# Antibody Fv variants against a Chlamydia anti-sigma factor antagonist

The target, an anti-sigma factor antagonist from Chlamydia: MEWIAREYKNIFIVSLKGDMDAVTVPALEEFLTKSIAKGRVNVLLNMEKVFYMSSAGLRTLLSLAKLTQNHNGKLCICCLRDEVADIIRIAGLDKVITIRKAEQESFSDF

The starting Fv, numbered sequentially along each chain: VH: QVQLVQSGAEVKKPGASVKVSCKAFGYTFELYYIHWVRQAPGQGLEWVGWIFILLDATNYAQKFQGRVTMTRDTSISTAYMELSRLRSDDTAVYYCAREKFFGQYIDIWGQGTMVTVSS VL: DIQMTQSPSSVSASVGDRVTIACRASESIDSFLNWYQQRPGKAPQLLIYAASNLYSGVPSRFSGSGSGTDFTLTINSLQPEDFATYYCQQSFSSRYTFGGGTKLEIK

The predicted pose of the binder on its target:
Amino acid sequence: MEWIAREYKNIFIVSLKGDMDAVTVPALEEFLTKSIAKGRVNVLLNMEKVFYMSSAGLRTLLSLAKLTQNHNGKLCICCLRDEVADIIRIAGLDKVITIRKAEQESFSDF
Amino acid sequence: QVQLVQSGAEVKKPGASVKVSCKAFGYTFELYYIHWVRQAPGQGLEWVGWIFILLDATNYAQKFQGRVTMTRDTSISTAYMELSRLRSDDTAVYYCAREKFFGQYIDIWGQGTMVTVSS
Amino acid sequence: DIQMTQSPSSVSASVGDRVTIACRASESIDSFLNWYQQRPGKAPQLLIYAASNLYSGVPSRFSGSGSGTDFTLTINSLQPEDFATYYCQQSFSSRYTFGGGTKLEIK
């Protein structure tokens, strides 16, 4: 799991690459937790290059959504591949996390 | 053991509000939705809405938008439904029920709370 | 919102009979369809989730089938405790909806 982080206005945009599973998510979660603690509380995850998501990945997204909320911020997701979108839909995560097709569509959610 | 225990029956006048409580036992409260479902006398089940406990996220049936508020207190594992501007056709048994985050089905129901709205 | 239509609204049957209850969604809900049983004066109880999966502790005489818009609950060899009202419910949408119910009465 790799990522590239950048800022746009008040939004911390993190472009993810690779699989989201029990092996890969701990490093990502540590990075985002530290970033949120430093004031980057409005987080947009671009998941265009995420090809697989396990239950551990789903729980990590939920935990990060709660963490941003505790810091008066928000977690949004964009650019899901169909396979990952199906996993998120089956789990019901899309009922509680904002998901858009593209980054620019997400900017008004913050 | 897993159970949901609701507050007692209420009698209200038209125009009043009611707040029903639902206390959860025997499971990790935060990782569930709490649904509210009502049933008027002799009628079917009608979904009122849900609250996802962890995120305090809510969704309400369209007919209840602006009249219902669902809240929770995680420190006492309790969910609440408040229905305002009551009218006689709000007379029903109100159930709370849980759904596991990854479930997409309701598995455990409370005993129900009768709310009677009469002048 | 997605409308759920059940048929019949009531049915009379005898112990040992086979009964089939239909549920139709106003649009495709894939397999996100649940079935509940409600005995008189009691809270509903889950029977079947995701169209065809028996919930823990539910007798094997209950079965569910269907996908898309058309779903069926079947009860083989009715028992006295099966006389109740049955509801379908969709969880495909963020706003859940129930069918109108099917009352199963003893003949």

All structures were predicted, and every binding outcome was computed from them rather than measured.

## 1. VH F102->Y

The replacement VH F102->Y in CDR-H3 was predicted to be neutral. Tyrosine lay against the target's helical residues L58 and A91, as phenylalanine had. The ring apparently did the work, with little gained or lost through the hydroxyl. The starting design was retained.

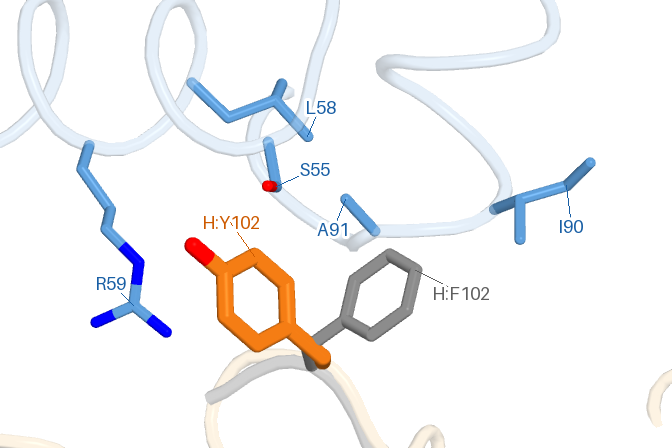
VH F102->Y, with the old side chain in gray, the new one in orange, and target S55, L58, R59, I90 and A91 in blue. Throughout, dashed lines are the polar contacts of just the one model drawn; the text follows the consensus of the predictions, so the two can differ.

## 2. VH F52->L

With VH F52->L, the modelled interaction became far weaker. This CDR-H2 phenylalanine had covered target L62 and V96, whereas the mutant could not be placed reliably on the target. Leucine is also hydrophobic, so the size or flat face of the ring probably mattered.

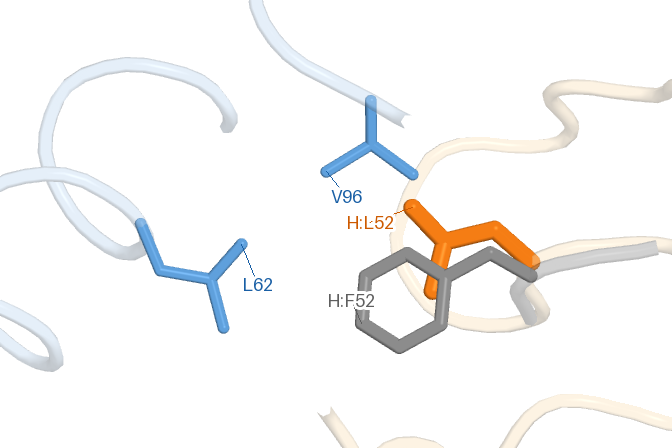
VH F52->L, superimposed on the earlier design's pose, beside target L62 and V96.

## 3. VL S93->Y

VL S93->Y in CDR-L3 was predicted to be strongly deleterious. Serine had only grazed target K95, and with tyrosine no dependable binding geometry emerged. So slight a contact hardly explained the loss; the large ring may have crowded the interface or disturbed the loop.

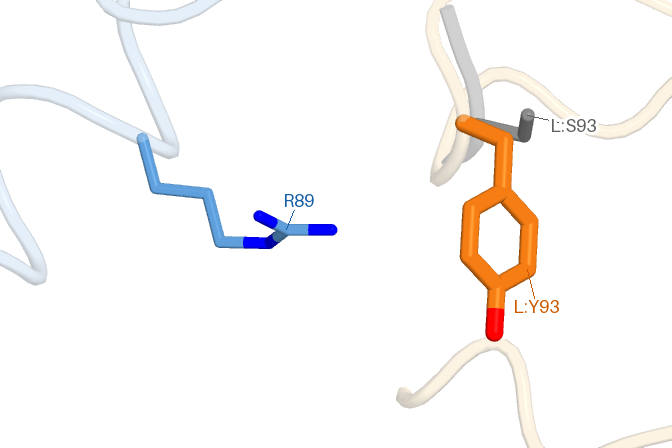
VL S93->Y near target R89.

## 4. VH F52->I / VL F92->W

The double replacement VH F52->I / VL F92->W greatly weakened the modelled interaction. VH F52 had rested on target L62 and V96, and VL F92 had formed a backbone hydrogen bond with target R89. The mutant's placement was too uncertain to assign contacts. Losing the VH ring was a plausible cause, given mutant 2, but the tryptophan could also have contributed.

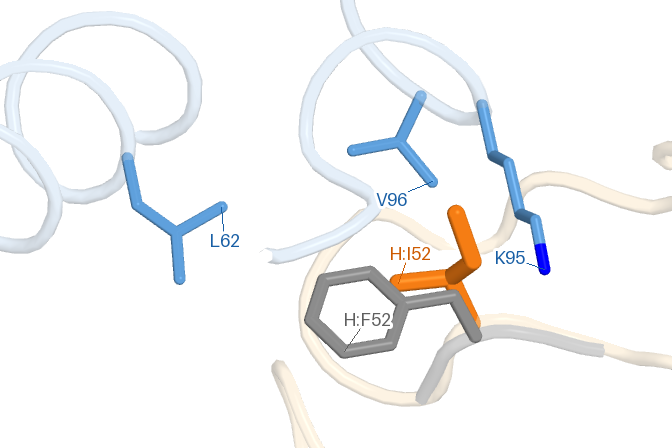
VH F52->I, overlaid on the earlier design's pose, with target L62, K95 and V96.

## 5. VL F32->K / VL F92->R

A strongly deleterious effect was predicted for VL F32->K / VL F92->R. VL F32 in CDR-L1 had leaned on target I90, and VL F92 had been hydrogen-bonded through the backbone to target R89. The mutant adopted no convincing orientation. Positive side chains would plausibly suit neither a nonpolar isoleucine nor an arginine, although the two effects were not separated.

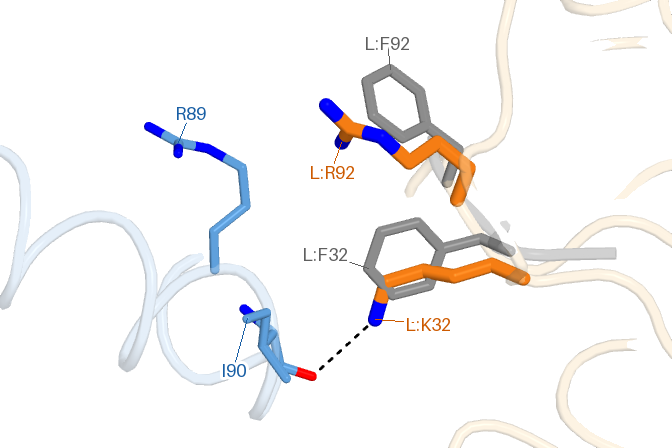
VL F32->K / VL F92->R with target R89 and I90.

## 6. VH Y33->N

The modelled interaction became much weaker with VH Y33->N. The CDR-H1 tyrosine had sat against target V96, and the asparagine mutant yielded no trustworthy complex. A short polar amide probably could not replace the nonpolar surface that the ring offered to valine.

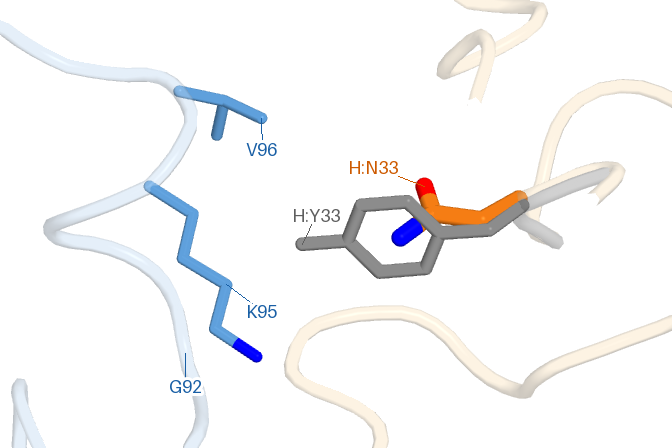
VH Y33->N, placed on the earlier design's pose, near target G92, K95 and V96.

## 7. VH L31->D

VH L31->D was predicted to be beneficial, and this mutant became the best design so far. Neither residue at this CDR-H1 position touched the target consistently. Elsewhere, VH F101 gained contact with target V96, while VH Q104 lost its hydrogen bond to the backbone of target R89. These shifts did not clearly explain the improvement.

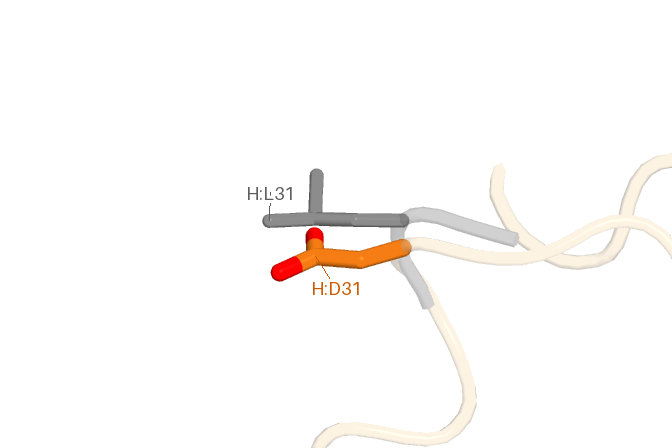
VH L31->D, with no target residue close enough to be drawn.

## 8. VH A57->K / VL D30->R

Adding VH A57->K / VL D30->R made the modelled interaction stronger, and both replacements were carried forward with VH D31. Neither original residue had made lasting contact. The new CDR-H2 lysine reached target V96, presumably using its hydrocarbon stem, and the CDR-L1 arginine formed a salt bridge with target D86. Longer side chains thus seemed to extend the interface, though either replacement might have supplied most of the gain.

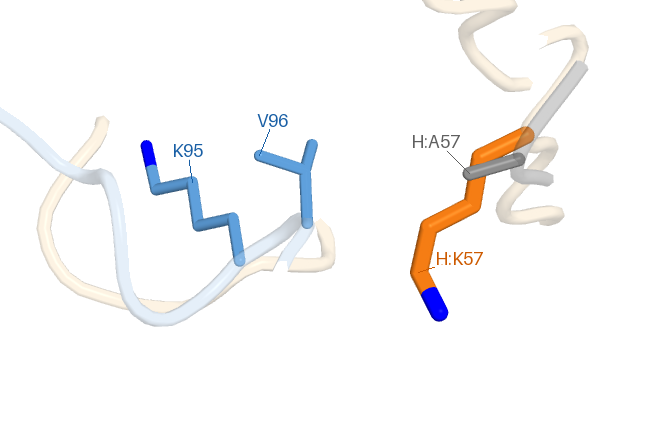
VH A57->K beside target K95 and V96.

## 9. VH L54->Y / VL Y96->Q

The pair VH L54->Y / VL Y96->Q was predicted to be neutral and was not kept. Tyrosine at VH 54 preserved the leucine's contacts with target L62 and K66, including the backbone hydrogen bond to K66. VL Y96 had hydrogen-bonded to target K95, which glutamine scarcely reached. Either both changes mattered little, or a gain at one position offset a loss at the other.

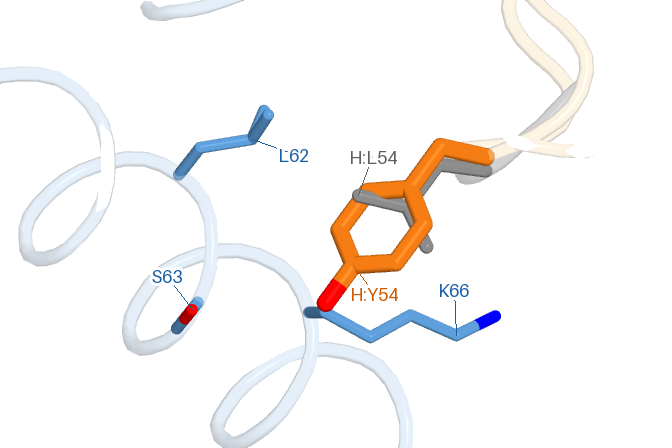
VH L54->Y with target L62, S63 and K66.

## 10. VH F101->V

The modelled interaction grew stronger with VH F101->V, which joined the best design so far. This CDR-H3 phenylalanine had touched target L62, L93 and V96, while valine kept only L62. However, neighbouring VH F102 now reached target L93, and VH D31 formed a salt bridge with target R59. The smaller residue may have let the surrounding loops settle more favorably, outweighing its own lost contacts.

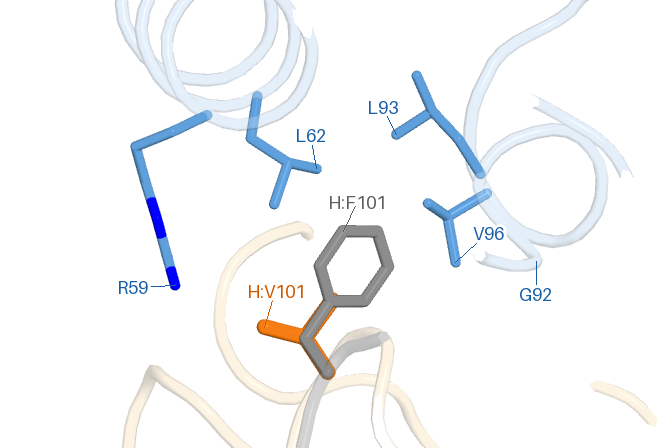
VH F101->V among target R59, L62, G92, L93 and V96.

## 11. VH F102->V

VH F102->V was predicted to be strongly deleterious. In the best design so far, the ring lay among target L58, L62, A91 and L93; valine merely brushed the last two. It was probably too short to fill this hydrophobic site, and new packing between VH L55 and target Q69 did not compensate.

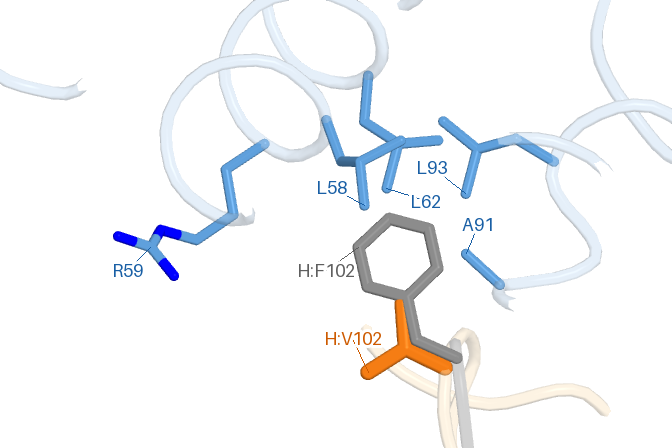
VH F102->V with target L58, R59, L62, A91 and L93.

## 12. VH Y33->D

After VH Y33->D, the modelled interaction was far weaker. Tyrosine had contacted target V96, but no reliable arrangement was found for the aspartate mutant. As with asparagine, a small polar group seemed a poor partner for valine, and burying a charge could have added to the cost.

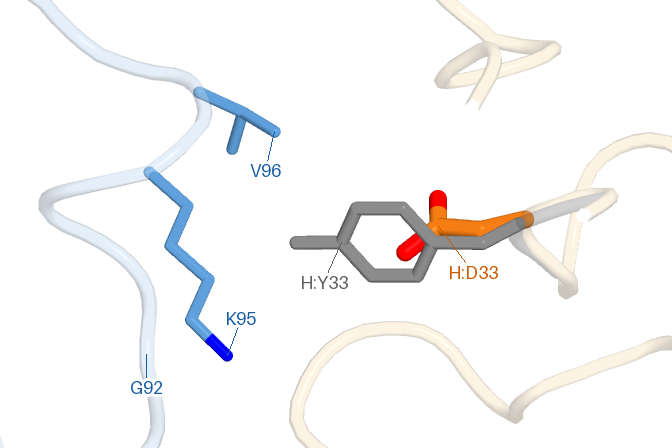
VH Y33->D, superimposed on the earlier design's pose, with target G92, K95 and V96.

## 13. VH Y33->W / VH K57->I

The prediction for VH Y33->W / VH K57->I was strongly deleterious. Both original residues had rested against target V96, and the mutant's binding mode was left unresolved. Nonpolar character alone was apparently insufficient here. Tryptophan may have been too bulky, or branched isoleucine a poor substitute for flexible lysine, but neither replacement was examined alone.

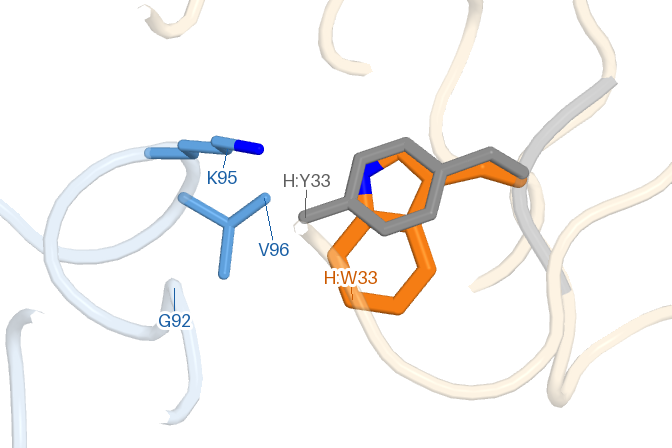
VH Y33->W, overlaid on the earlier design's pose, beside target G92, K95 and V96.

## 14. VH F102->L

VH F102->L weakened the modelled interaction, though less severely than valine had. Leucine maintained the contacts with target L58, L62 and A91 but lost L93. Together with the neutral tyrosine replacement in the starting design, this suggested that the site rewarded the reach and breadth of an aromatic ring.

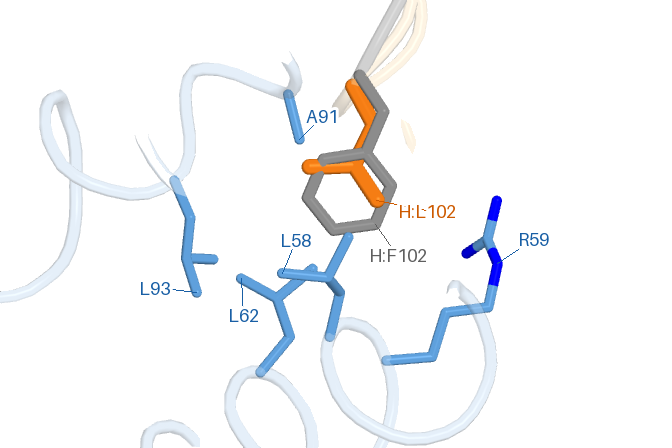
VH F102->L among target L58, R59, L62, A91 and L93.

## 15. VH L55->I / VL F92->D

The combination VH L55->I / VL F92->D was predicted to be strongly deleterious. Isoleucine retained the leucine's contacts with target A65, K66 and V96 and the backbone hydrogen bond to target Q69. At VL 92, packing and a backbone hydrogen bond with target R89 gave way to a salt bridge with the same arginine.

Meanwhile, VL R30 lost its salt bridge to target D86 and lay near the like charge of target R89. Other shifts looked favorable: VH E30 paired with target K66, VH R72 no longer lay close to that lysine, and VH L54 touched target L62. Disruption around target R89 may have outweighed these gains, although neither replacement could be blamed individually.

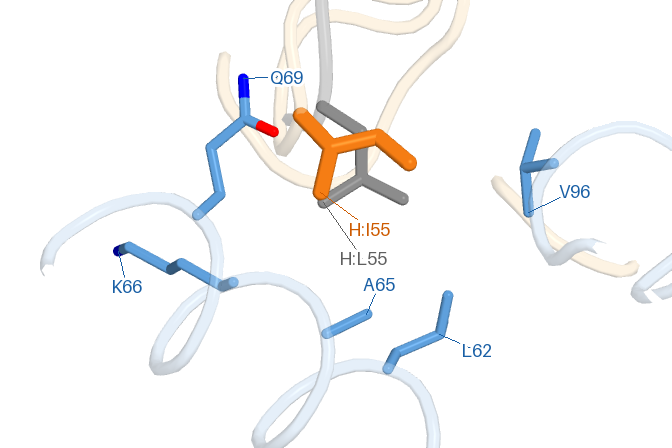
VH L55->I with target L62, A65, K66, Q69 and V96.

## The final design and the target's preferences

Mutant 10 was the best overall, carrying VH L31->D / VH A57->K / VH F101->V / VL D30->R. Its interface was predicted with confidence, and its modelled interaction was far stronger than that of the starting Fv.

Its sequence: VH: QVQLVQSGAEVKKPGASVKVSCKAFGYTFEDYYIHWVRQAPGQGLEWVGWIFILLDKTNYAQKFQGRVTMTRDTSISTAYMELSRLRSDDTAVYYCAREKVFGQYIDIWGQGTMVTVSS VL: DIQMTQSPSSVSASVGDRVTIACRASESIRSFLNWYQQRPGKAPQLLIYAASNLYSGVPSRFSGSGSGTDFTLTINSLQPEDFATYYCQQSFSSRYTFGGGTKLEIK

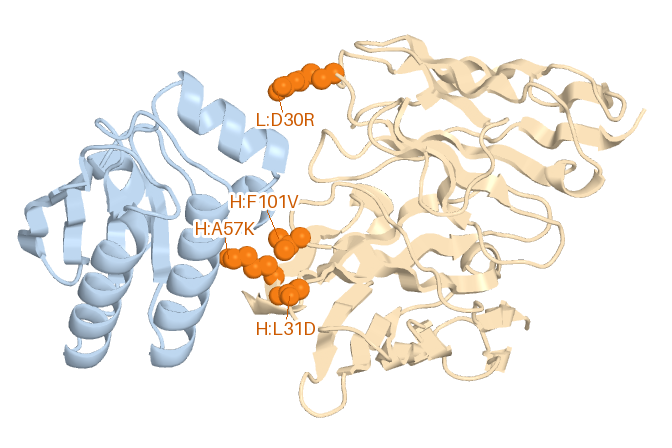
The whole final complex, with the target in pale blue, the binder in pale orange, and side chains that differ from the start as orange spheres.

The predictions favored aromatic side chains against the target's hydrophobic helical surface: VH Y33 on target V96, VH F52 on target L62 and V96, and VH F102 among target L58, L62, A91 and L93. Tyrosine was tolerated at VH 102 in the starting design. At VH 101, the smaller valine was preferred to phenylalanine.

Around this core, the favored design paired VH D31 with target R59 and VL R30 with target D86, and laid VH K57 against target V96; the latter two replacements were beneficial as a pair. VL F32 and VL F92 covered target I90 and R89, respectively. Target K95 was hydrogen-bonded by VH Q104, VL Y96 and the backbone of VL S91, although the VL Y96 bond was lost without net cost in one double mutant.

The predictions argued against smaller aliphatic residues at VH 52 and VH 102, small polar residues at VH 33, and a bulky ring at VL 93. Charged replacements of VL F32 and VL F92 were also disfavored, though only examined in double mutants. Overall, they favored keeping the closely fitted rings and adding complementary charge at positions that had made no lasting contact.